The site on this Rieske domain-containing protein from Bacteroidota posed a mixed chemical problem. Aliphatic side chains, a methionine and tyrosines lay across its strands and loops alongside glutamates, so a binder had to cover nonpolar surface while giving the acidic groups polar partners.

Target sequence: MRQTLRIITVWFTVSVFFWACDKDNYRVIPYVDVYLTVNLNIVNELMVPGNSVAFGGQGYGGIIIYCVEAGNLYYAYDGACTHEISTTCRVKNEGVLGTCPCCGSQIILMGEAYPSKGPATFPLQQYNTSVAGNMLRIYN

Starting antibody Fv: VH: QVQLVQSGAEVKKPGASVKVSCKAFGYTSTNYLNHWVRQAPGQGLEWVGWIYFPNPHTRYAQKFQGRVTMTRDTSISTAYMELSRLRSDDTAVYYCARGRGKRHFHMDSWGQGTMVTVSS VL: DIQMTQSPSSVSASVGDRVTIACQASQYIYFLVNWYQQRPGKAPQLLIYAANRLHSGVPSRFSGSGSGTDFTLTINSLQPEDFATYYCQQYLNHPFTFGGGTKLEIK

Co-folded model of the target and the binder:
């Protein structure tokens, strides 16, 4: 009786985790309000497609911004590793590649930011971006 | 659910231009790339380019650079692709497609396609 | 440009068979591959994104694998509606090139 009920409960829990991994709607790091504005005339690194720049002082583990198309299309992520969740285990960006210095997970900083190597299994927390004139805004 | 509805088939002579429209229904956000993909009869898929709907910057495959122009009208949720100096090898079905939000590159919604025939 | 080479160009199979379709990139693209299904006379539909992630509503008999340069789409227990043409597409760099397609025909 206990095993039958526990088996059903465990199966349901596993199913929820599976669907959570399929949906980028789940949060694995603490929520913080994000409102960052970047002047693209000043941060010239973000005018080169394929470049990324990290900012401290916003987000849970800082903000990493990746340039897809200069002046047009950017992705923004929280720098906090989704395996070593802390304000100090921040993904180190180098172009499209991000590496957690704490656990060695590798993340592809494009689109959803899924890990290419573990132990991290969840993507980085992503934020909204918009460009108006020379100003790039990151928010949630 | 997003639904993309394209303008009707076109028959053009070489040297002319064609403008295909793609109207989105059932979508409340403008944060997407509108891709254009073509398919010549009996052939595979060929990426033409995209337009970023919020800030209408474009990226084209180099073979179309100088002949293709992509535009959009946010007030009617419509993207356009214009191809100029048409030649017979431009005969193809032209699809619009898009991914939404943070998933710009996963074309999860496709229009029905617009047949463009270029013949003398 | 990144070239995507699909093989085979066509395959004949029966309902219930397992089919594997390969796609090879001309350079390292991590996992940045989509797979599309195109039924005759219809627009393509997304099946798989990020090499191995199943798009919502796609039956679990479809799966993707691979990273780097070599990718596969696997269809377990073919159904009548699976007879179509399949395309891989890379999305690391512009232009976002497609493979040449693999036509899956009923035997």
């Amino acid at each position: 009786m206990r095993q039958t009920l526990r088996i059903i409960t465990v199966w349901f829990t596993v199913s929820v985790f599976f669907w959570a991994c399929d949906k980028d709607n789940y949060r694995v790091i603490p929520y913080v309000d994000v409102y960052l504005t970047v002047n693209l005339n000043i941060v010239n690194e973000l005018m080169v497609p394929g470049n990324s720049v990290a900012f401290g002082g916003q987000g849970y583990g800082g903000i990493i911004i990746y340039c897809v198309e200069a002046g047009n299309l950017y992705y923004a992520y929280d720098g906090a590793c989704t395996h070593e969740i802390s304000t100090t285990c921040r993904v180190k960006n180098e172009g499209v590649l991000g590496t957690c210095p704490c656990c060695g997970s590798q993340i592809i900083l494009m689109g959803e930011a899924y890990p290419s190597k573990g132990p991290a299994t969840f993507p980085l927390q992503q934020y909204n971006t918009s460009v108006a004139g020379n100003m790039l805004r990151i928010y949630n | 659910q997003v639904q993309l509805v394209q303008s009707g088939a076109e028959v053009k002579k070489p040297g002319a231009s064609v403008k295909v429209s793609c109207k989105a229904f059932g979508y409340t956000s403008t944060n997407y790339l509108n891709h254009w993909v073509r398919q010549a009869p009996g052939q595979g898929l060929e990426w033409v380019g995209w337009i970023y709907f919020p800030n209408p910057h474009t990226r084209y495959a180099q073979k179309f650079q100088g002949r293709v122009t992509m535009t959009r009208d946010t007030s009617i949720s419509t993207a356009y692709m214009e191809l100029s100096r048409l030649r017979s090898d431009d005969t193809a079905v032209y699809y619009c497609a898009r991914g939404r939000g943070k998933r710009h590159f996963h074309m999860d919604s496709w229009g029905q396609g617009t047949m463009v025939t270029v013949s003398s | 440009d990144i070239q995507m080479t699909q093989s085979p160009s066509s395959v004949s199979a029966s309902v219930g068979d397992r089919v594997t379709i390969a796609c090879q990139a001309s350079q390292y693209i991590y996992f940045l591959v989509n797979w599309y299904q195109q039924r005759p006379g219809k627009a393509p539909q997304l099946l798989i994104y990020a090499a191995n992630r199943l798009h919502s509503g796609v039956p679990s008999r479809f799966s993707g694998s691979g990273s780097g340069t070599d990718f596969t789409l696997t269809i377990n227990s073919l159904q009548p509606e699976d007879f179509a043409t399949y395309y891989c597409q890379q999305y690391l760099n512009h232009p976002f090139t497609f493979g040449g397609g693999t036509k899956l025909e009923i035997k």

Residues are numbered sequentially along each chain, not by an antibody scheme. All structures were predicted, and each outcome came from comparing computed interfaces rather than from measurement. The starting design served as the first lead.

## Trial 1: heavy-chain Arg103 to Gly

Heavy-chain Arg103, in CDR-H3, formed a salt bridge with target Asp24 and lay against target Glu112. With glycine there, the binder was predicted to engage the target less tightly than the current lead did. The variant could not be placed reliably, so the cause was uncertain, though glycine may have made the loop too flexible.

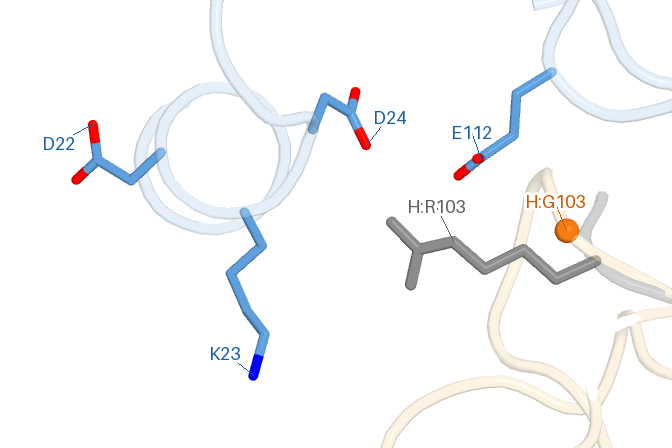
Heavy-chain Arg103 to Gly, with the old side chain gray, the new residue orange, and target Asp22, Lys23, Asp24 and Glu112 blue. Throughout, dashed lines are the polar contacts of just the one model drawn; a bond that most other predictions lack is treated as absent in the text.

## Trial 2: light-chain Leu92 to Met

Light-chain Leu92, in CDR-L3, only grazed target Met110. Weaker binding was computed for the mutation to methionine. No dependable binding geometry emerged, and so marginal an original contact did not explain the loss.

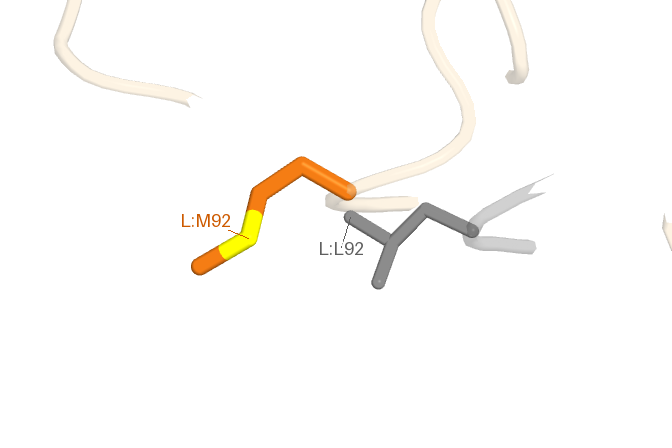
Light-chain Leu92 to Met, with no target residue near enough to draw.

## Trial 3: light-chain Arg53 to Leu

Light-chain Arg53, in CDR-L2, rested against target Tyr114. The complex with leucine there was predicted to be looser than with the current lead. Its arrangement was uncertain, but a short, branched side chain may have been unable to lie along the tyrosine ring as arginine can.

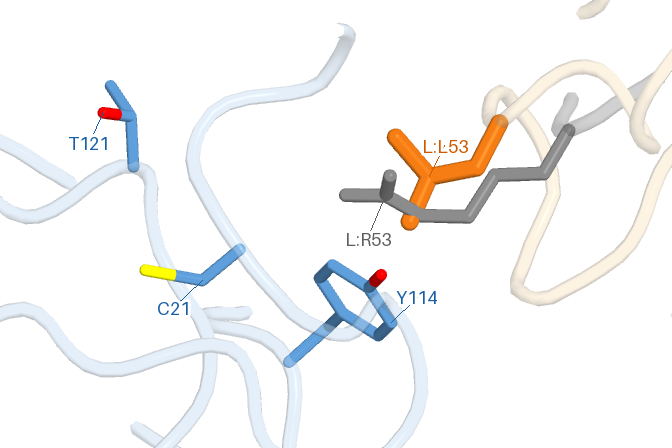
Light-chain Arg53 to Leu, with target Cys21, Tyr114 and Thr121.

## Trial 4: heavy-chain Arg103 to Asp

This mutation reversed the charge of heavy-chain Arg103, the partner of target Asp24 and Glu112. Introducing aspartate lowered predicted binding. The new contacts could not be assigned with confidence, although repulsion from those acidic residues was a plausible cause.

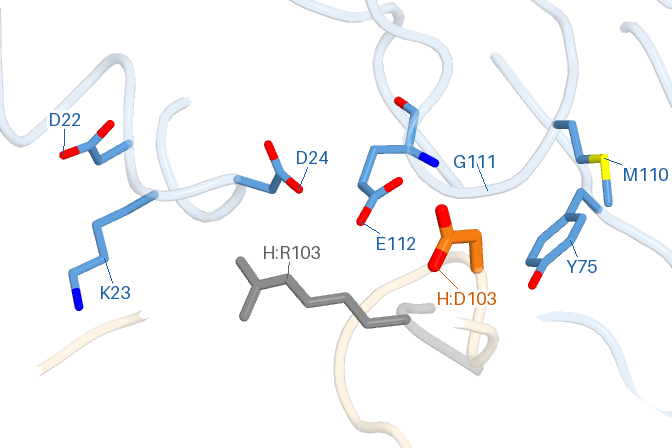
Heavy-chain Arg103 to Asp, laid onto the earlier design's pose, with target residues including Asp24, Tyr75 and Glu112.

## Trial 5: heavy-chain Arg103 to Asn

Heavy-chain Arg103, still paired with target Asp24 and touching Glu112, was next replaced by a small neutral amide. This binder was predicted to engage the target far more tightly, and it became the current lead.

Asn103 gave up the salt bridge, but it nestled against target Gly111 and Glu112 and hydrogen-bonded to the latter. The backbones of heavy-chain Lys102 and His104 gained hydrogen bonds to target Gln126 and Tyr75, respectively, and light-chain Leu32 reached target Met110. Heavy-chain Tyr52 lost contact with target Leu73, as did light-chain Tyr49 with target Tyr114. Asparagine probably let CDR-H3 settle into a position whose hydrogen bonds outweighed these losses.

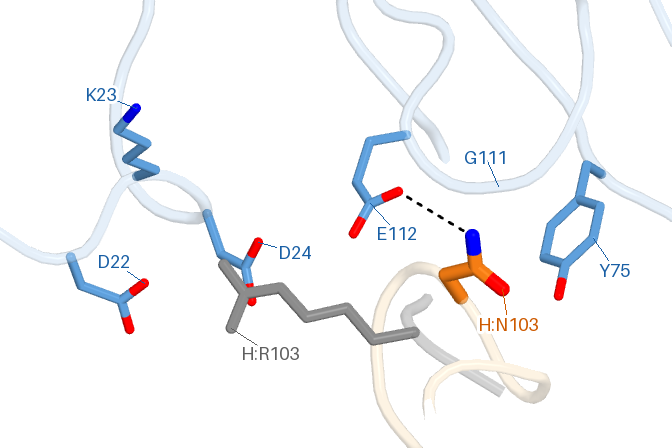
Heavy-chain Arg103 to Asn, with target residues including Asp24, Gly111 and Glu112.

## Trial 6: heavy-chain Arg59 to Tyr

Heavy-chain Arg59, in CDR-H2, made a salt bridge with target Glu69. Much weaker binding was computed with tyrosine in its place. The variant had no well-defined placement, but the loss of a positive partner for Glu69 was a likely reason.

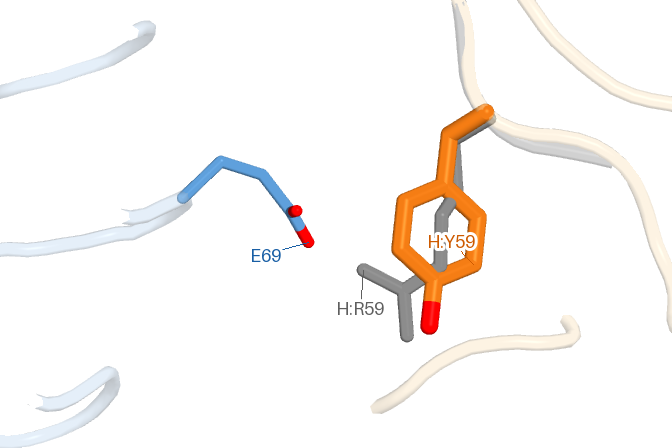
Heavy-chain Arg59 to Tyr, superimposed on the earlier design's pose, with target Glu69.

## Trial 7: heavy-chain Asn103 to Tyr

Heavy-chain Asn103 sat against target Gly111 and hydrogen-bonded to Glu112. With tyrosine there, the modelled complex was far looser than with the current lead. No trustworthy contacts could be read from it, though the ring may have been too bulky for the close approach that asparagine allowed.

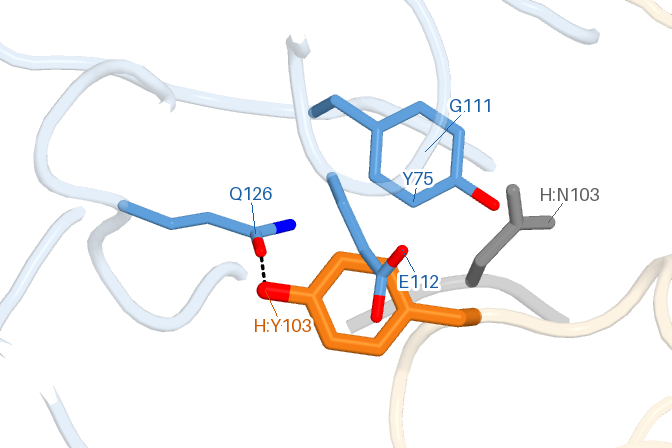
Heavy-chain Asn103 to Tyr, with target Tyr75, Gly111, Glu112 and Gln126.

## Trial 8: light-chain Phe31 to Ile

Light-chain Phe31, in CDR-L1, covered target Ile108, Tyr114 and Ser116. Introducing isoleucine greatly raised predicted binding, and the mutation joined heavy-chain Asn103 in the current lead.

Ile31 kept the contacts with Ile108 and Ser116 but not Tyr114, which light-chain Tyr49 now touched again. Heavy-chain Tyr52 also regained target Leu73. The smaller hydrophobic side chain may have preserved the nonpolar cover while letting other binder residues seat better.

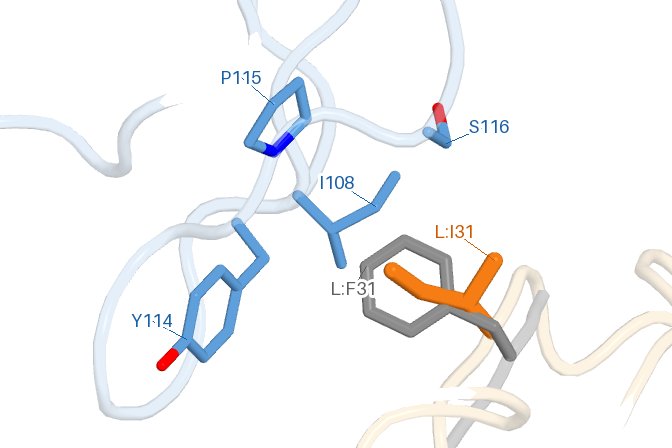
Light-chain Phe31 to Ile, with target Ile108, Tyr114, Pro115 and Ser116.

## Trial 9: heavy-chain Asn34 to Met

Heavy-chain Asn34, in CDR-H1, had no consistent contact with the target. The binder bearing methionine was expected to engage about as tightly as the current lead did, and it was not kept. Methionine also stayed clear of the target, which probably explained the indifference.

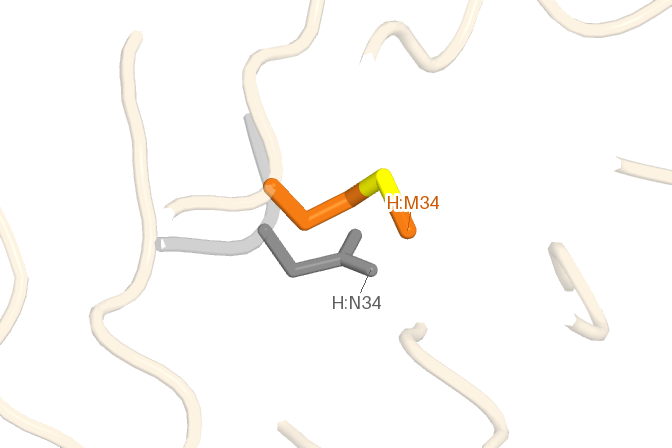
Heavy-chain Asn34 to Met, with no target residue within drawing range.

## Trial 10: heavy-chain Lys102 to Tyr

Heavy-chain Lys102, in CDR-H3, lay against target Glu112 and Gln126, and its backbone hydrogen-bonded to Gln126. Far weaker binding was computed for tyrosine. The resulting geometry was unreliable, but a flexible, positive side chain plausibly suited the neighbourhood of Glu112 better than a rigid, neutral ring.

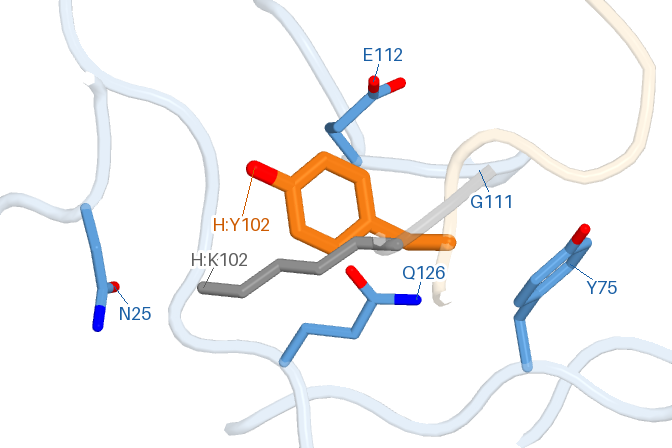
Heavy-chain Lys102 to Tyr, overlaid on the earlier design's pose, with target residues including Glu112 and Gln126.

## Trial 11: light-chain His94 to Leu

Light-chain His94, in CDR-L3, just brushed target Glu69. The complex with leucine was predicted to be looser than with the current lead. Leucine made similarly faint contact, while heavy-chain Phe105 came away from target Leu73. A nonpolar group may have been a poorer neighbour for the carboxylate, though the local contacts offered little explanation.

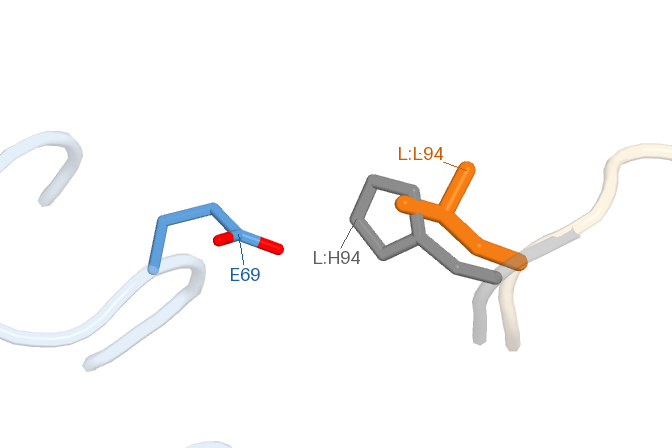
Light-chain His94 to Leu, with target Glu69.

## Trial 12: heavy-chain Leu33 to Asn

Heavy-chain Leu33, in CDR-H1, made only glancing contact with target Leu73. Introducing asparagine sharply lowered predicted binding.

Asn33 still grazed Leu73, but heavy-chain Tyr52 and Phe105 both lost that target residue, while heavy-chain Trp50 gained it. Light-chain Leu32 also parted from target Met110. Leu33 probably helped organize the hydrophobic cluster around Leu73, and so mattered more than its direct contact suggested.

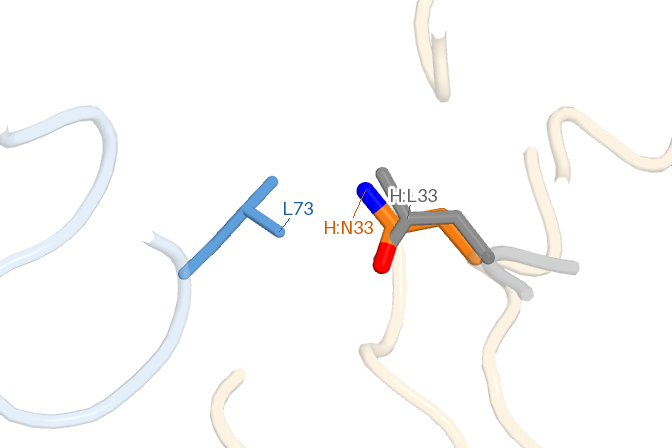
Heavy-chain Leu33 to Asn, with target Leu73.

## Trial 13: heavy-chain Asn103 to His

Histidine replaced heavy-chain Asn103, which touched target Gly111 and hydrogen-bonded to Glu112. This binder was predicted to engage far less tightly than the current lead did.

His103 retained the bond to Glu112 but not the Gly111 contact. The backbone hydrogen bonds from heavy-chain Lys102 and His104 to target Gln126 and Tyr75 disappeared, and His104 left target Leu73. Bonding to Glu112 was apparently not enough if a larger side chain displaced the surrounding loop.

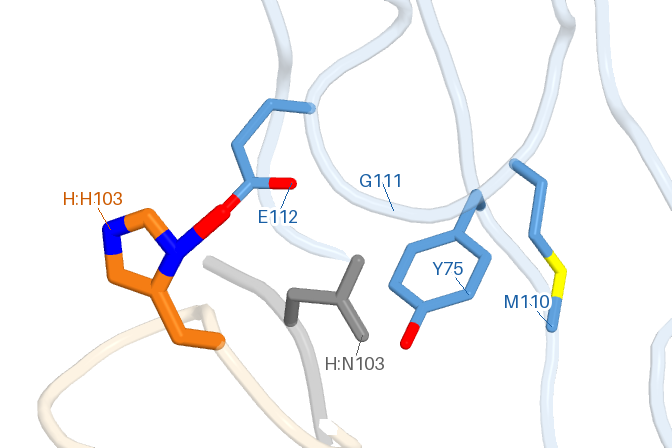
Heavy-chain Asn103 to His, with target Tyr75, Met110, Gly111 and Glu112.

## Trial 14: heavy-chain Pro56 to Gly

Heavy-chain Pro56, in CDR-H2, made no lasting contact with the target. Tighter binding was computed for glycine, and the mutation was carried into the current lead.

Gly56 made no lasting contact either, and heavy-chain Arg59 stopped resting against target Glu69 while keeping its salt bridge. The contacts did not explain the gain, although removing proline's backbone constraint may have relaxed the loop.

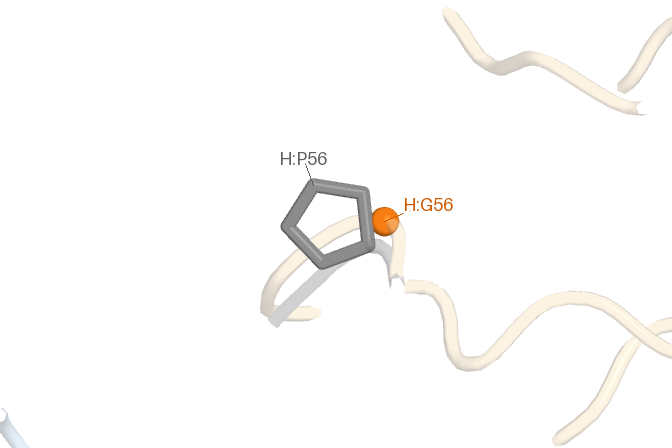
Heavy-chain Pro56 to Gly, with no target residue close enough to show.

## Trial 15: heavy-chain Asn34 to Met

Heavy-chain Asn34, still without a regular target partner, was changed to methionine again, now alongside heavy-chain Gly56. The modelled complex was about as tight as with the current lead, which was retained. Met34 again found no stable contact, suggesting that this exchange mattered little in either background.

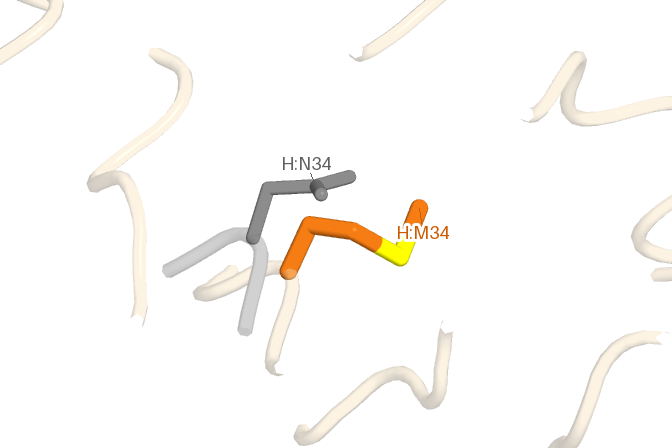
Heavy-chain Asn34 to Met, with no target residue near enough to appear.

## Trial 16: heavy-chain Phe105 to Tyr

Heavy-chain Phe105, in CDR-H3, sat among target Val68, Leu73, Tyr75 and Met110. Introducing tyrosine greatly lowered predicted binding. The ring kept Val68 and Met110 but lost Leu73 and Tyr75, while heavy-chain Arg59 leaned on target Glu69 again. The added hydroxyl probably fitted poorly in this largely nonpolar patch and shifted the ring.

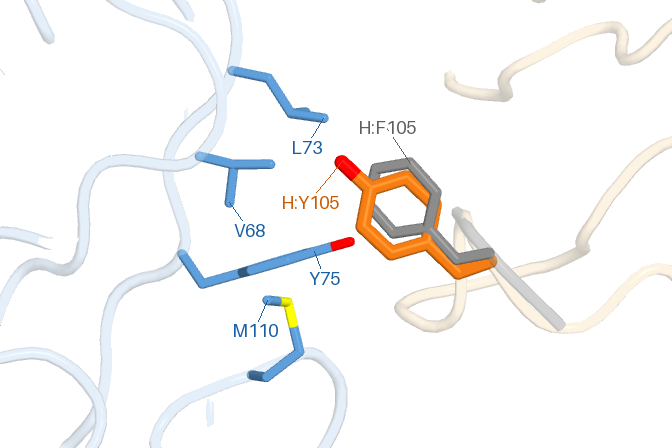
Heavy-chain Phe105 to Tyr, with target Val68, Leu73, Tyr75 and Met110.

## Trial 17: heavy-chain Phe105 to Leu

Leucine replaced the heavy-chain Phe105 ring that spanned target Val68, Leu73, Tyr75 and Met110. This binder was expected to engage much less tightly than the current lead did.

Leu105 merely skimmed Tyr75 and Met110. Heavy-chain Tyr52 lost target Leu73, and heavy-chain His57 lost its hydrogen bond and contact with target Glu69. Elsewhere, heavy-chain Asn31 gained a hydrogen bond to the backbone of target Thr129, heavy-chain Lys102 met target Tyr127, and light-chain Tyr49 met target Glu112. Leucine seemed too small to cover the patch, and the rearranged interface apparently did not compensate.

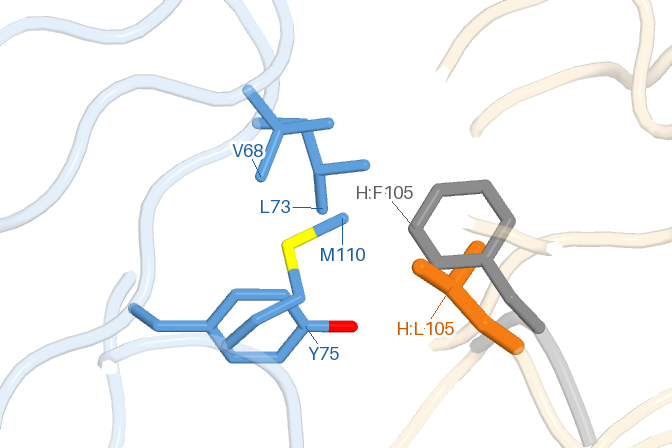
Heavy-chain Phe105 to Leu, with target Val68, Leu73, Tyr75 and Met110.

## What the predictions favored

The best design in the series came from trial 14 and carried heavy-chain Pro56 to Gly, heavy-chain Arg103 to Asn and light-chain Phe31 to Ile. Its interface was modelled with confidence, and its predicted binding was far stronger than that of the start.

Final sequence: VH: QVQLVQSGAEVKKPGASVKVSCKAFGYTSTNYLNHWVRQAPGQGLEWVGWIYFPNGHTRYAQKFQGRVTMTRDTSISTAYMELSRLRSDDTAVYYCARGRGKNHFHMDSWGQGTMVTVSS VL: DIQMTQSPSSVSASVGDRVTIACQASQYIYILVNWYQQRPGKAPQLLIYAANRLHSGVPSRFSGSGSGTDFTLTINSLQPEDFATYYCQQYLNHPFTFGGGTKLEIK

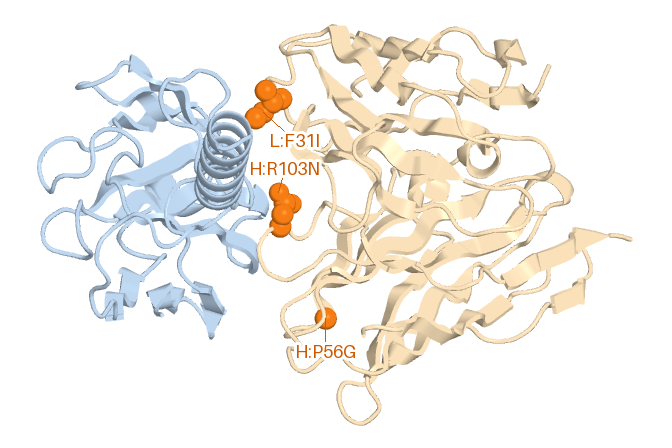
The final complex, with the target pale blue, the binder pale orange and the side chains that differ from the start as orange spheres.

The predictions favored a closely seated CDR-H3. On the heavy chain, that meant Phe105 on the target's Val68, Leu73, Tyr75 and Met110, the small neutral Asn103 beside target Gly111 and Glu112, and backbone hydrogen bonds from Lys102 and His104. They also favored heavy-chain Arg59 as a positive partner for target Glu69, nonpolar heavy-chain Leu33 near target Leu73, and glycine over proline at heavy-chain position 56. On the light chain, they preferred the compact Ile31 on target Ile108 and Arg53 along target Tyr114.

The changes to avoid, by the same predictions, were glycine, a charge or a ring at heavy-chain position 103, tyrosine at heavy-chain 59, 102 or 105, leucine at heavy-chain 105, and asparagine at heavy-chain 33. Even light-chain Leu92 and His94, which scarcely reached the target, were favored over the replacements tried.